Side-chain swaps in a minibinder against RecX

Target, regulatory protein RecX from Actinomycetes (possibly a single domain): MSVQGPDPHERGRRITSEQLRTAVAAVEARSSGSSDLPPLAPEAHDAATAALRLLRHRPRSEHELRERLLGKDHTPDAVDEALGRVRVWGLLDDADFASEWVRGRRRRRGRSRGALERELREKGVAEVHIAGAVSDIDESDEHEHATELVRARLARRTAASRRDADLQGERRRLVAFLGRRGYPTGLAMTVVDAELAAQVSP

Starting binder, 72 residues: MDARLRRIALRAALEADTSGEASEILNRILDEEGLEGDEAFAFPETYARAKRAKRGLSEEEREELREILRRA

Co-folded model of the target and the binder:
């Protein structure tokens, strides 16, 4: 709702409580007659309350949340109904979970595409959501990211370490470093060899 | 649910793009407002209603509403 005024140069124009209420009411009217969600059965209400408590700590996949609720002795029917409601609330969405997992683990921990895929499968995320979450990671992105990781590690070396470098030992350590992040051995060797050769040729 | 909590729910719905963001904002609000029990359960319902209403808005309308809520 735009403010109607005779002159756009008016000073001190403020949004009143009535304008705010009107804007909120207009938004609510656009929900087009969908009023209240149906009440949950009492057992599902209890499961949904437990689900909310679990989600307070961190985002969770639907599979993890289901397993935790069943482990708390909620019945399968109650869990199904509760999780349906938590999805409607917008607090449970495996596509979102997968996307945030990829972004976070890629940035913070340097995980390869393959490692991210395996981790999401372990969380019970469906393949369609995994594929969507990693869709922007192609072979050139993998190579570039592995290269950045190796460069950052080489930049942290001390002057004494550089003078005494055992090149074959350093190669093995850098390949292992990328391996722990899930990069295939062939890619890791290619990246490490290229970066170590660049150090020799200033 | 009082008008203040509805306003907070609407602001949260305009700010969150993912379920993880929604959960984080919700947890912060529940802690800040001291909501427990049935009140903590009722707030997600208000949030869901606001989220559905948001889908019917243009990006210009969403931005105007964000500004209104920010100034309040």
């Amino acid at each position: 709702m735009s403010v109607q005024g005779p002159d756009p140069h008016e000073r001190g124009r403020r949004i009143t409580s009535e304008q705010l209420r009107t804007a909120v009411a207009a938004v609510e009217a656009r929900s087009s007659g969908s009023s209240d969600l149906p009440p949950l059965a009492p057992e599902a209400h209890d499961a949904a309350t437990a689900a909310l408590r679990l989600l307070r700590h961190r985002p969770r996949s639907e599979h993890e949340l289901r397993e935790r609720l069943l482990g708390k002795d909620h019945t399968p029917d109650a869990v199904d109904e509760a999780l349906g409601r938590v999805r409607v609330w917008g607090l449970l969405d495996d596509a979102d979970f997968a996307s945030e997992w990829v972004r976070g683990r890629r940035r913070r921990r340097g995980r390869s595409r393959g490692a991210l895929e395996r981790e999401l499968r372990e969380k019970g995320v469906a393949e369609v959501h995994i594929a969507g979450a990693v869709s922007d990671i192609d072979e050139s992105d993998e190579h570039e990211h592995a290269t950045e990781l190796v460069r950052a590690r080489l930049a942290r070396r001390t002057a004494a370490s550089r003078r005494d470098a055992d090149l074959q030992g350093e190669r093995r350590r850098l390949v292992a470093f990328l391996g722990r992040r899930g990069y295939p051995t062939g890619l890791a060797m290619t990246v490490v060899d290229a970066e170590l050769a660049a150090q020799v040729s200033p | 649910m009082d008008a203040r909590l509805r306003r907070i729910a609407l602001r949260a719905a305009l700010e969150a793009d993912t379920s993880g963001e929604a959960s984080e904002i919700l947890n912060r609000i529940l802690d800040e407002e001291g909501l427990e029990g049935d009140e903590a359960f009722a707030f997600p319902e208000t949030y869901a209603r606001a989220k559905r209403a948001k889908r019917g808005l243009s990006e210009e309308e969403r931005e105007e509403l964000r500004e209104i809520l920010r100034r309040a």

The site spanned a helix near the target's N-terminus (around L20 to R30), a second helical stretch (H45 to R56), and a helix and loop further along (R85 to D96). The four-helix binder met it mainly through helices 2, 3 and 4. The structures and binding effects described here, however believable, were computed rather than measured. Each mutant was built from the parent sequence, meaning the best design at that point, and compared with it.

Mutant 1. E45K replaced a glutamate in binder helix 3 that formed a salt bridge with target R85 and both hydrogen-bonded to and leaned against target W89. The swap was predicted to weaken binding greatly and was dropped. No reliable complex emerged. Lysine cannot accept a hydrogen bond and would put a positive charge beside R85, probably turning attraction into repulsion.

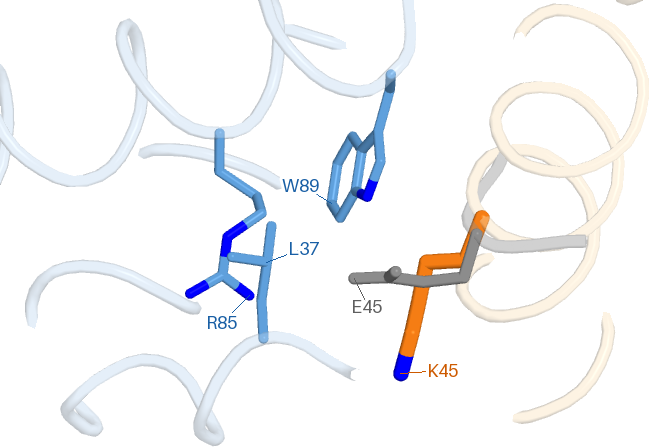
E45K near target L37, R85 and W89, with the old side chain in gray, the new one in orange and target residues in blue. These views use one predicted model apiece and draw its polar contacts as dashes; the description keeps to bonds found in a majority of the models.

Mutant 2. E45R put arginine in place of the same partner of target R85 and W89. This mutant ranked far worse and could not be placed on the target with confidence. Arginine offers a flat group that can stack on tryptophan, but it shares lysine's charge, so both results suggested that this spot favors an acid.

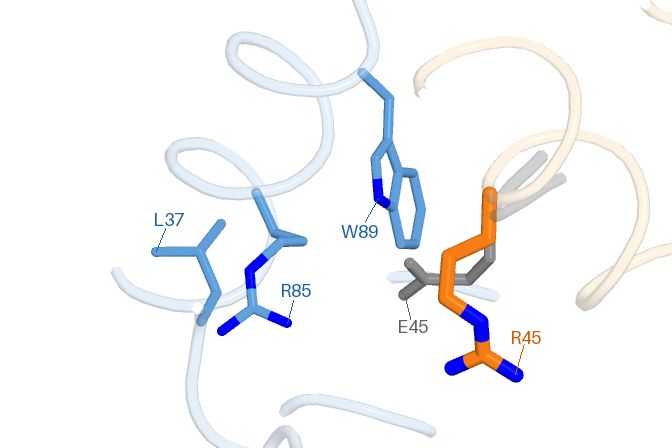
E45R with target L37, R85 and W89.

Mutant 3. A22L in binder helix 2 was paired with D38A in helix 3. A22 had only grazed target G90 and L91, and D38 had just reached target H45. The pair badly underperformed in silico, leaving the binding mode uncertain. Leucine may have crowded a tight space, or the aspartate may have mattered more than it appeared to, but neither swap was tested alone.

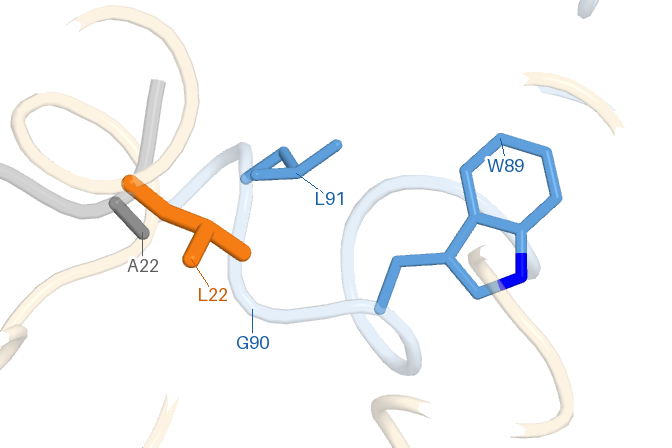
A22L, overlaid on the parent's pose, with target W89, G90 and L91.

Mutant 4. E64D shortened an acidic side chain in binder helix 4 that had no lasting contact with the target. It ranked about the same, and the parent sequence was kept. The aspartate also stayed clear of the target, as might be expected of a conservative swap outside the interface.

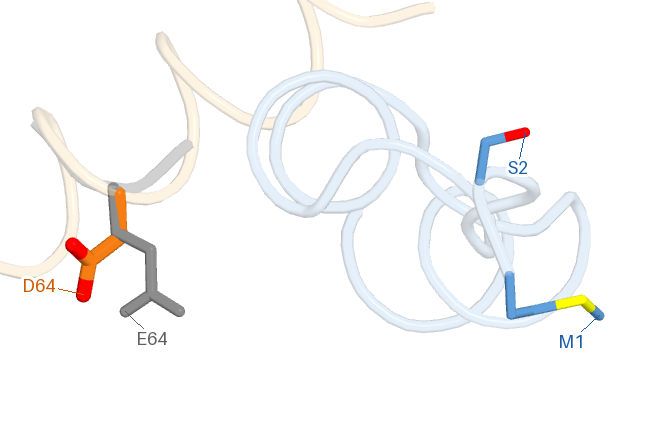
E64D with target M1 and S2.

Mutant 5. L57V and L65A trimmed two binder leucines. L57, in the loop before helix 4, had rested against target V27 and R30, while L65, in helix 4, had covered target A23 and V27. Together the swaps were expected to hurt severely, and no trustworthy pose was found. Smaller side chains probably left the target's nonpolar helix face poorly covered, though each swap's share was unknown.

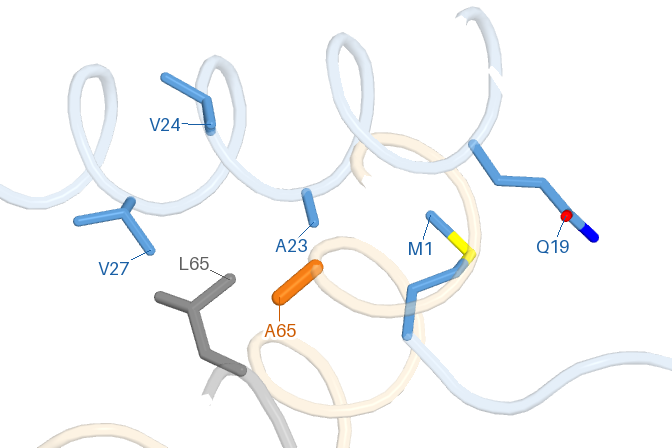
L65A, overlaid on the parent's pose, with target M1, Q19, A23, V24 and V27.

Mutant 6. Y47G and G56N both fell in binder helix 3. Y47 had lain against target W89, and the backbone of G56 had hydrogen-bonded to target R30. The mutant ranked far below the parent sequence, with no dependable placement. Glycine at 47 removed an aromatic contact and may have loosened the helix, while asparagine at 56 may have disturbed the helix end. Either could have been responsible.

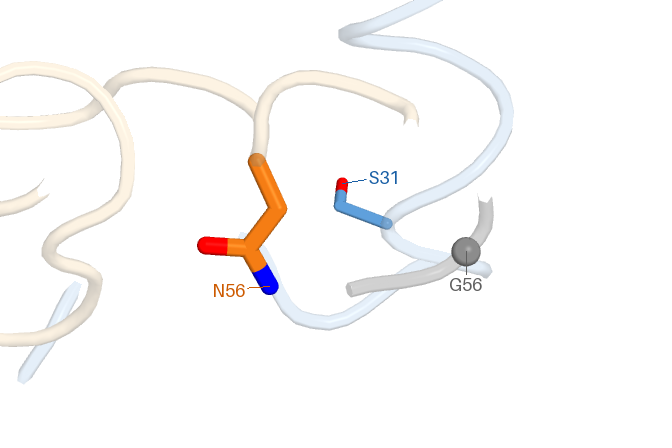
G56N, overlaid on the parent's pose, with target S31.

Mutant 7. F41A and K51M were made together in binder helix 3. F41 had nestled among target L40, H45, A48 and W89, whereas K51 had only brushed target G90. The combination was predicted to weaken binding, and its docking was uncertain. Losing the ring seemed the likelier cause, although K51M could have contributed.

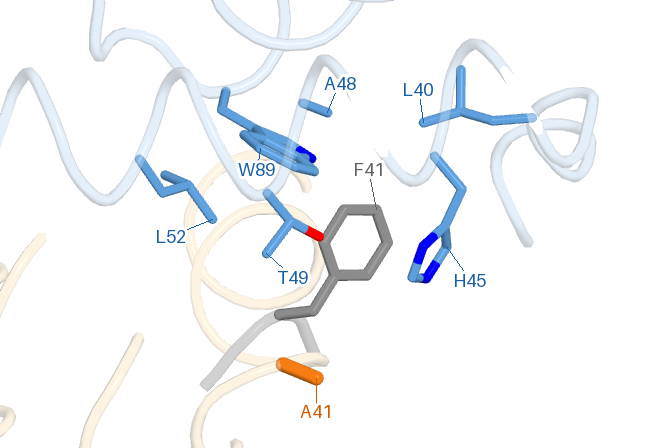
F41A, overlaid on the parent's pose, with target L40, H45, A48, T49, L52 and W89.

Mutant 8. F41S alone exchanged that ring, set among target L40, H45, A48 and W89, for a small polar group. It ranked far worse and gave no convincing complex. This isolated position 41 and suggested that the largely nonpolar pocket needs filling, which neither serine nor alanine can do.

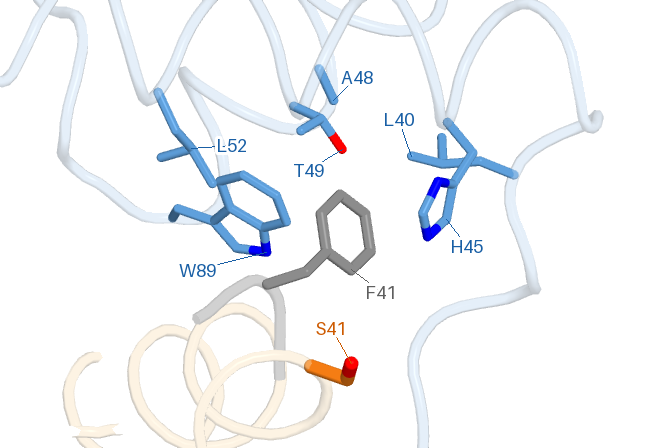
F41S, overlaid on the parent's pose, with target L40, H45, A48, T49, L52 and W89.

Mutant 9. T18S removed a methyl group from the binder loop before helix 2, where threonine had touched target D96. The mutant underperformed in silico, and its position on the target was unresolved. Threonine's branched shape may have steadied the loop, but the contacts alone did not explain the result.

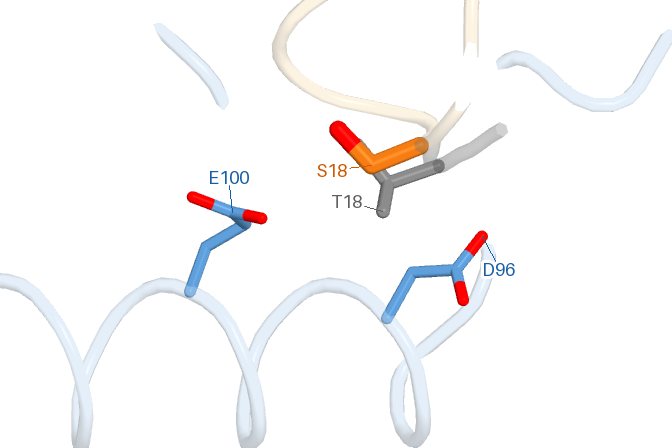
T18S with target D96 and E100.

Mutant 10. N27H changed a residue in binder helix 2 that had leaned on target R56. The swap was predicted to strengthen binding greatly, and this mutant became the parent sequence. Histidine kept the R56 contact, reached target L55 and hydrogen-bonded to the backbone of target L52, although binder L65 lost touch with target A23. The ring probably suited this spot because it combines a flat packing surface with a hydrogen-bond donor.

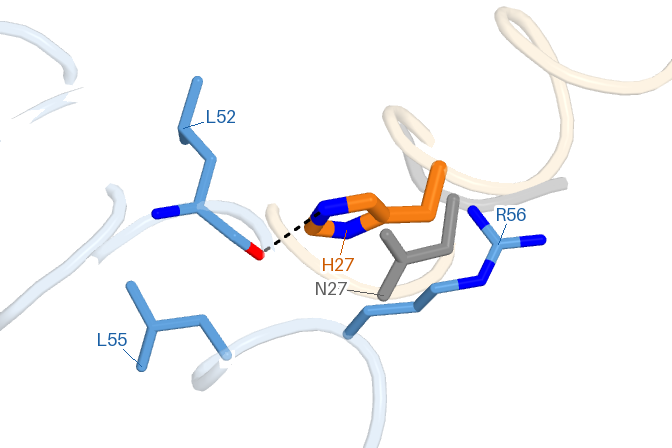
N27H with target L52, L55 and R56.

Mutant 11. A53V in binder helix 3 came with R71W in helix 4. A53 had touched target V27, and R71 had no regular partner. The pair was expected neither to help nor to hurt appreciably and was not kept. Valine added target S31 and tryptophan met target I15, while binder L10 parted from target V24. The gains may have been too peripheral to matter, or offset by that loss.

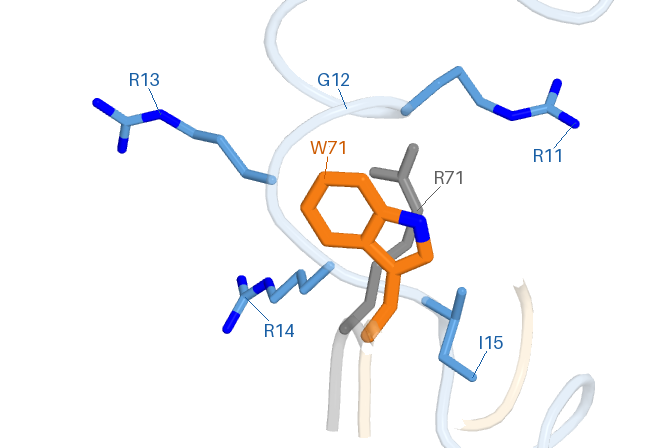
R71W with target R11, G12, R13, R14 and I15.

Mutant 12. L57M altered the binder loop leucine, which in the current parent sequence no longer touched the target consistently. The ranking was essentially unchanged, so leucine stayed. Methionine reached target V27 and R30, and binder R71 met target I15. Contacts made from a flexible loop or helix end perhaps added little.

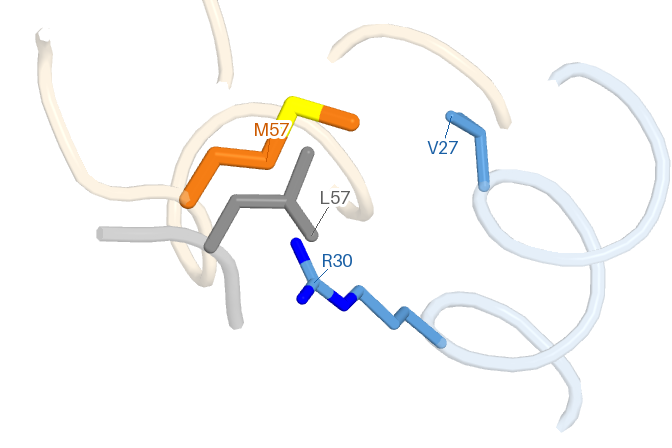
L57M with target V27 and R30.

Mutant 13. H27E replaced the binder histidine that bonded to the backbone of target L52 and lay against target L55 and R56. It was expected to hurt substantially and was discarded. Glutamate retained only the R56 contact, without forming a salt bridge, and new contacts from binder R71 to target R13 and R14 did not compensate. A carboxylate cannot donate a hydrogen bond to a backbone carbonyl, so the donor and ring probably mattered more here than opposite charge.

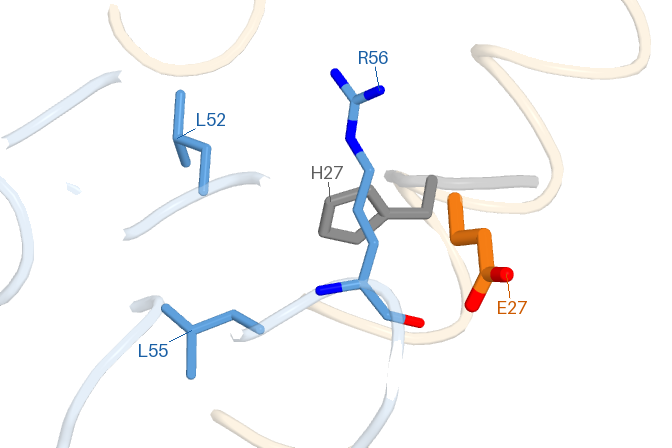
H27E with target L52, L55 and R56.

Mutant 14. P44L and A50F enlarged two residues in binder helix 3. P44 had touched target W89, while A50 had no persistent contact. This mutant outperformed the parent sequence in silico and replaced it. L44 fitted against target L52, W89 and L91, and F50 spread over target V24, V27 and E28. Binder D38 also gained a hydrogen bond to target H45, binder A48 met target V88, and binder K51 met target G90. Fuller nonpolar coverage was the likely benefit, perhaps helped by removing a proline from the helix, but the credit could not be divided between the swaps.

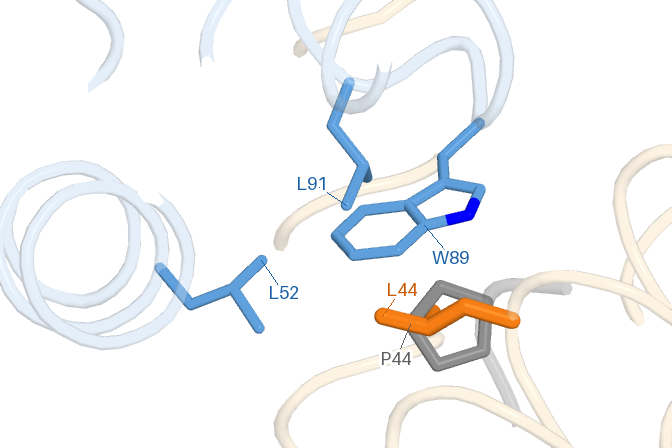
P44L with target L52, W89 and L91.

Mutant 15. T18F was combined with A48L in binder helix 3. Binder T18 had touched target D96, and binder A48 had sat against target V88 and W89. The pair ranked much worse and was not adopted. The binder shifted, leaving F18 without a steady partner and L48 against target L37 and V88 but off W89. Binder S19 lost its contacts with target L91 and L92 and its backbone hydrogen bond to target D96, while binder H27 and L30 made new contacts. Extra bulk at either position may have pushed the binder out of register.

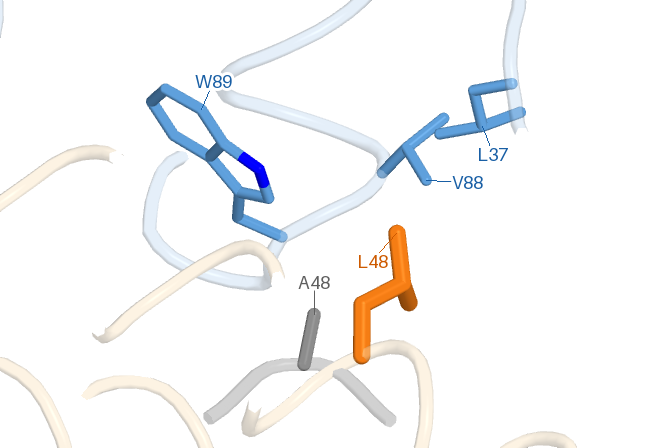
A48L with target L37, V88 and W89.

The best design overall was mutant 14, carrying N27H, P44L and A50F. It ranked far better than the start, and its interface was predicted with confidence.

Final binder: MDARLRRIALRAALEADTSGEASEILHRILDEEGLEGDEAFAFLETYARFKRAKRGLSEEEREELREILRRA

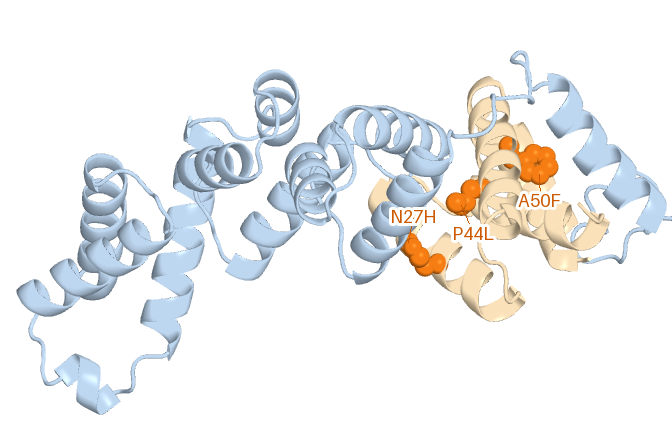
The final complex, with the target in pale blue, the binder in pale orange and side chains that differ from the start as orange spheres.

The predictions favored a binder built around target W89, with an aromatic ring at binder position 41 filling the adjacent pocket and glutamate at 45 pairing with target R85. At binder 27 they favored histidine, able both to cover target L55 and R56 and to bond to the L52 backbone. Threonine was preferred at binder 18, beside target D96. With support only from paired swaps, they also favored leucine at binder 44, phenylalanine at 50 over target V24 and V27, and keeping L57, L65 and a small residue at 48.

Changes to avoid were a positive charge at binder 45, a small side chain at 41, an acid at 27 and, less certainly, the loss of Y47 or G56 or added bulk at 22 and 48. Swaps at the binder's fringe, at 64 and 71, brought no predicted gain in binding.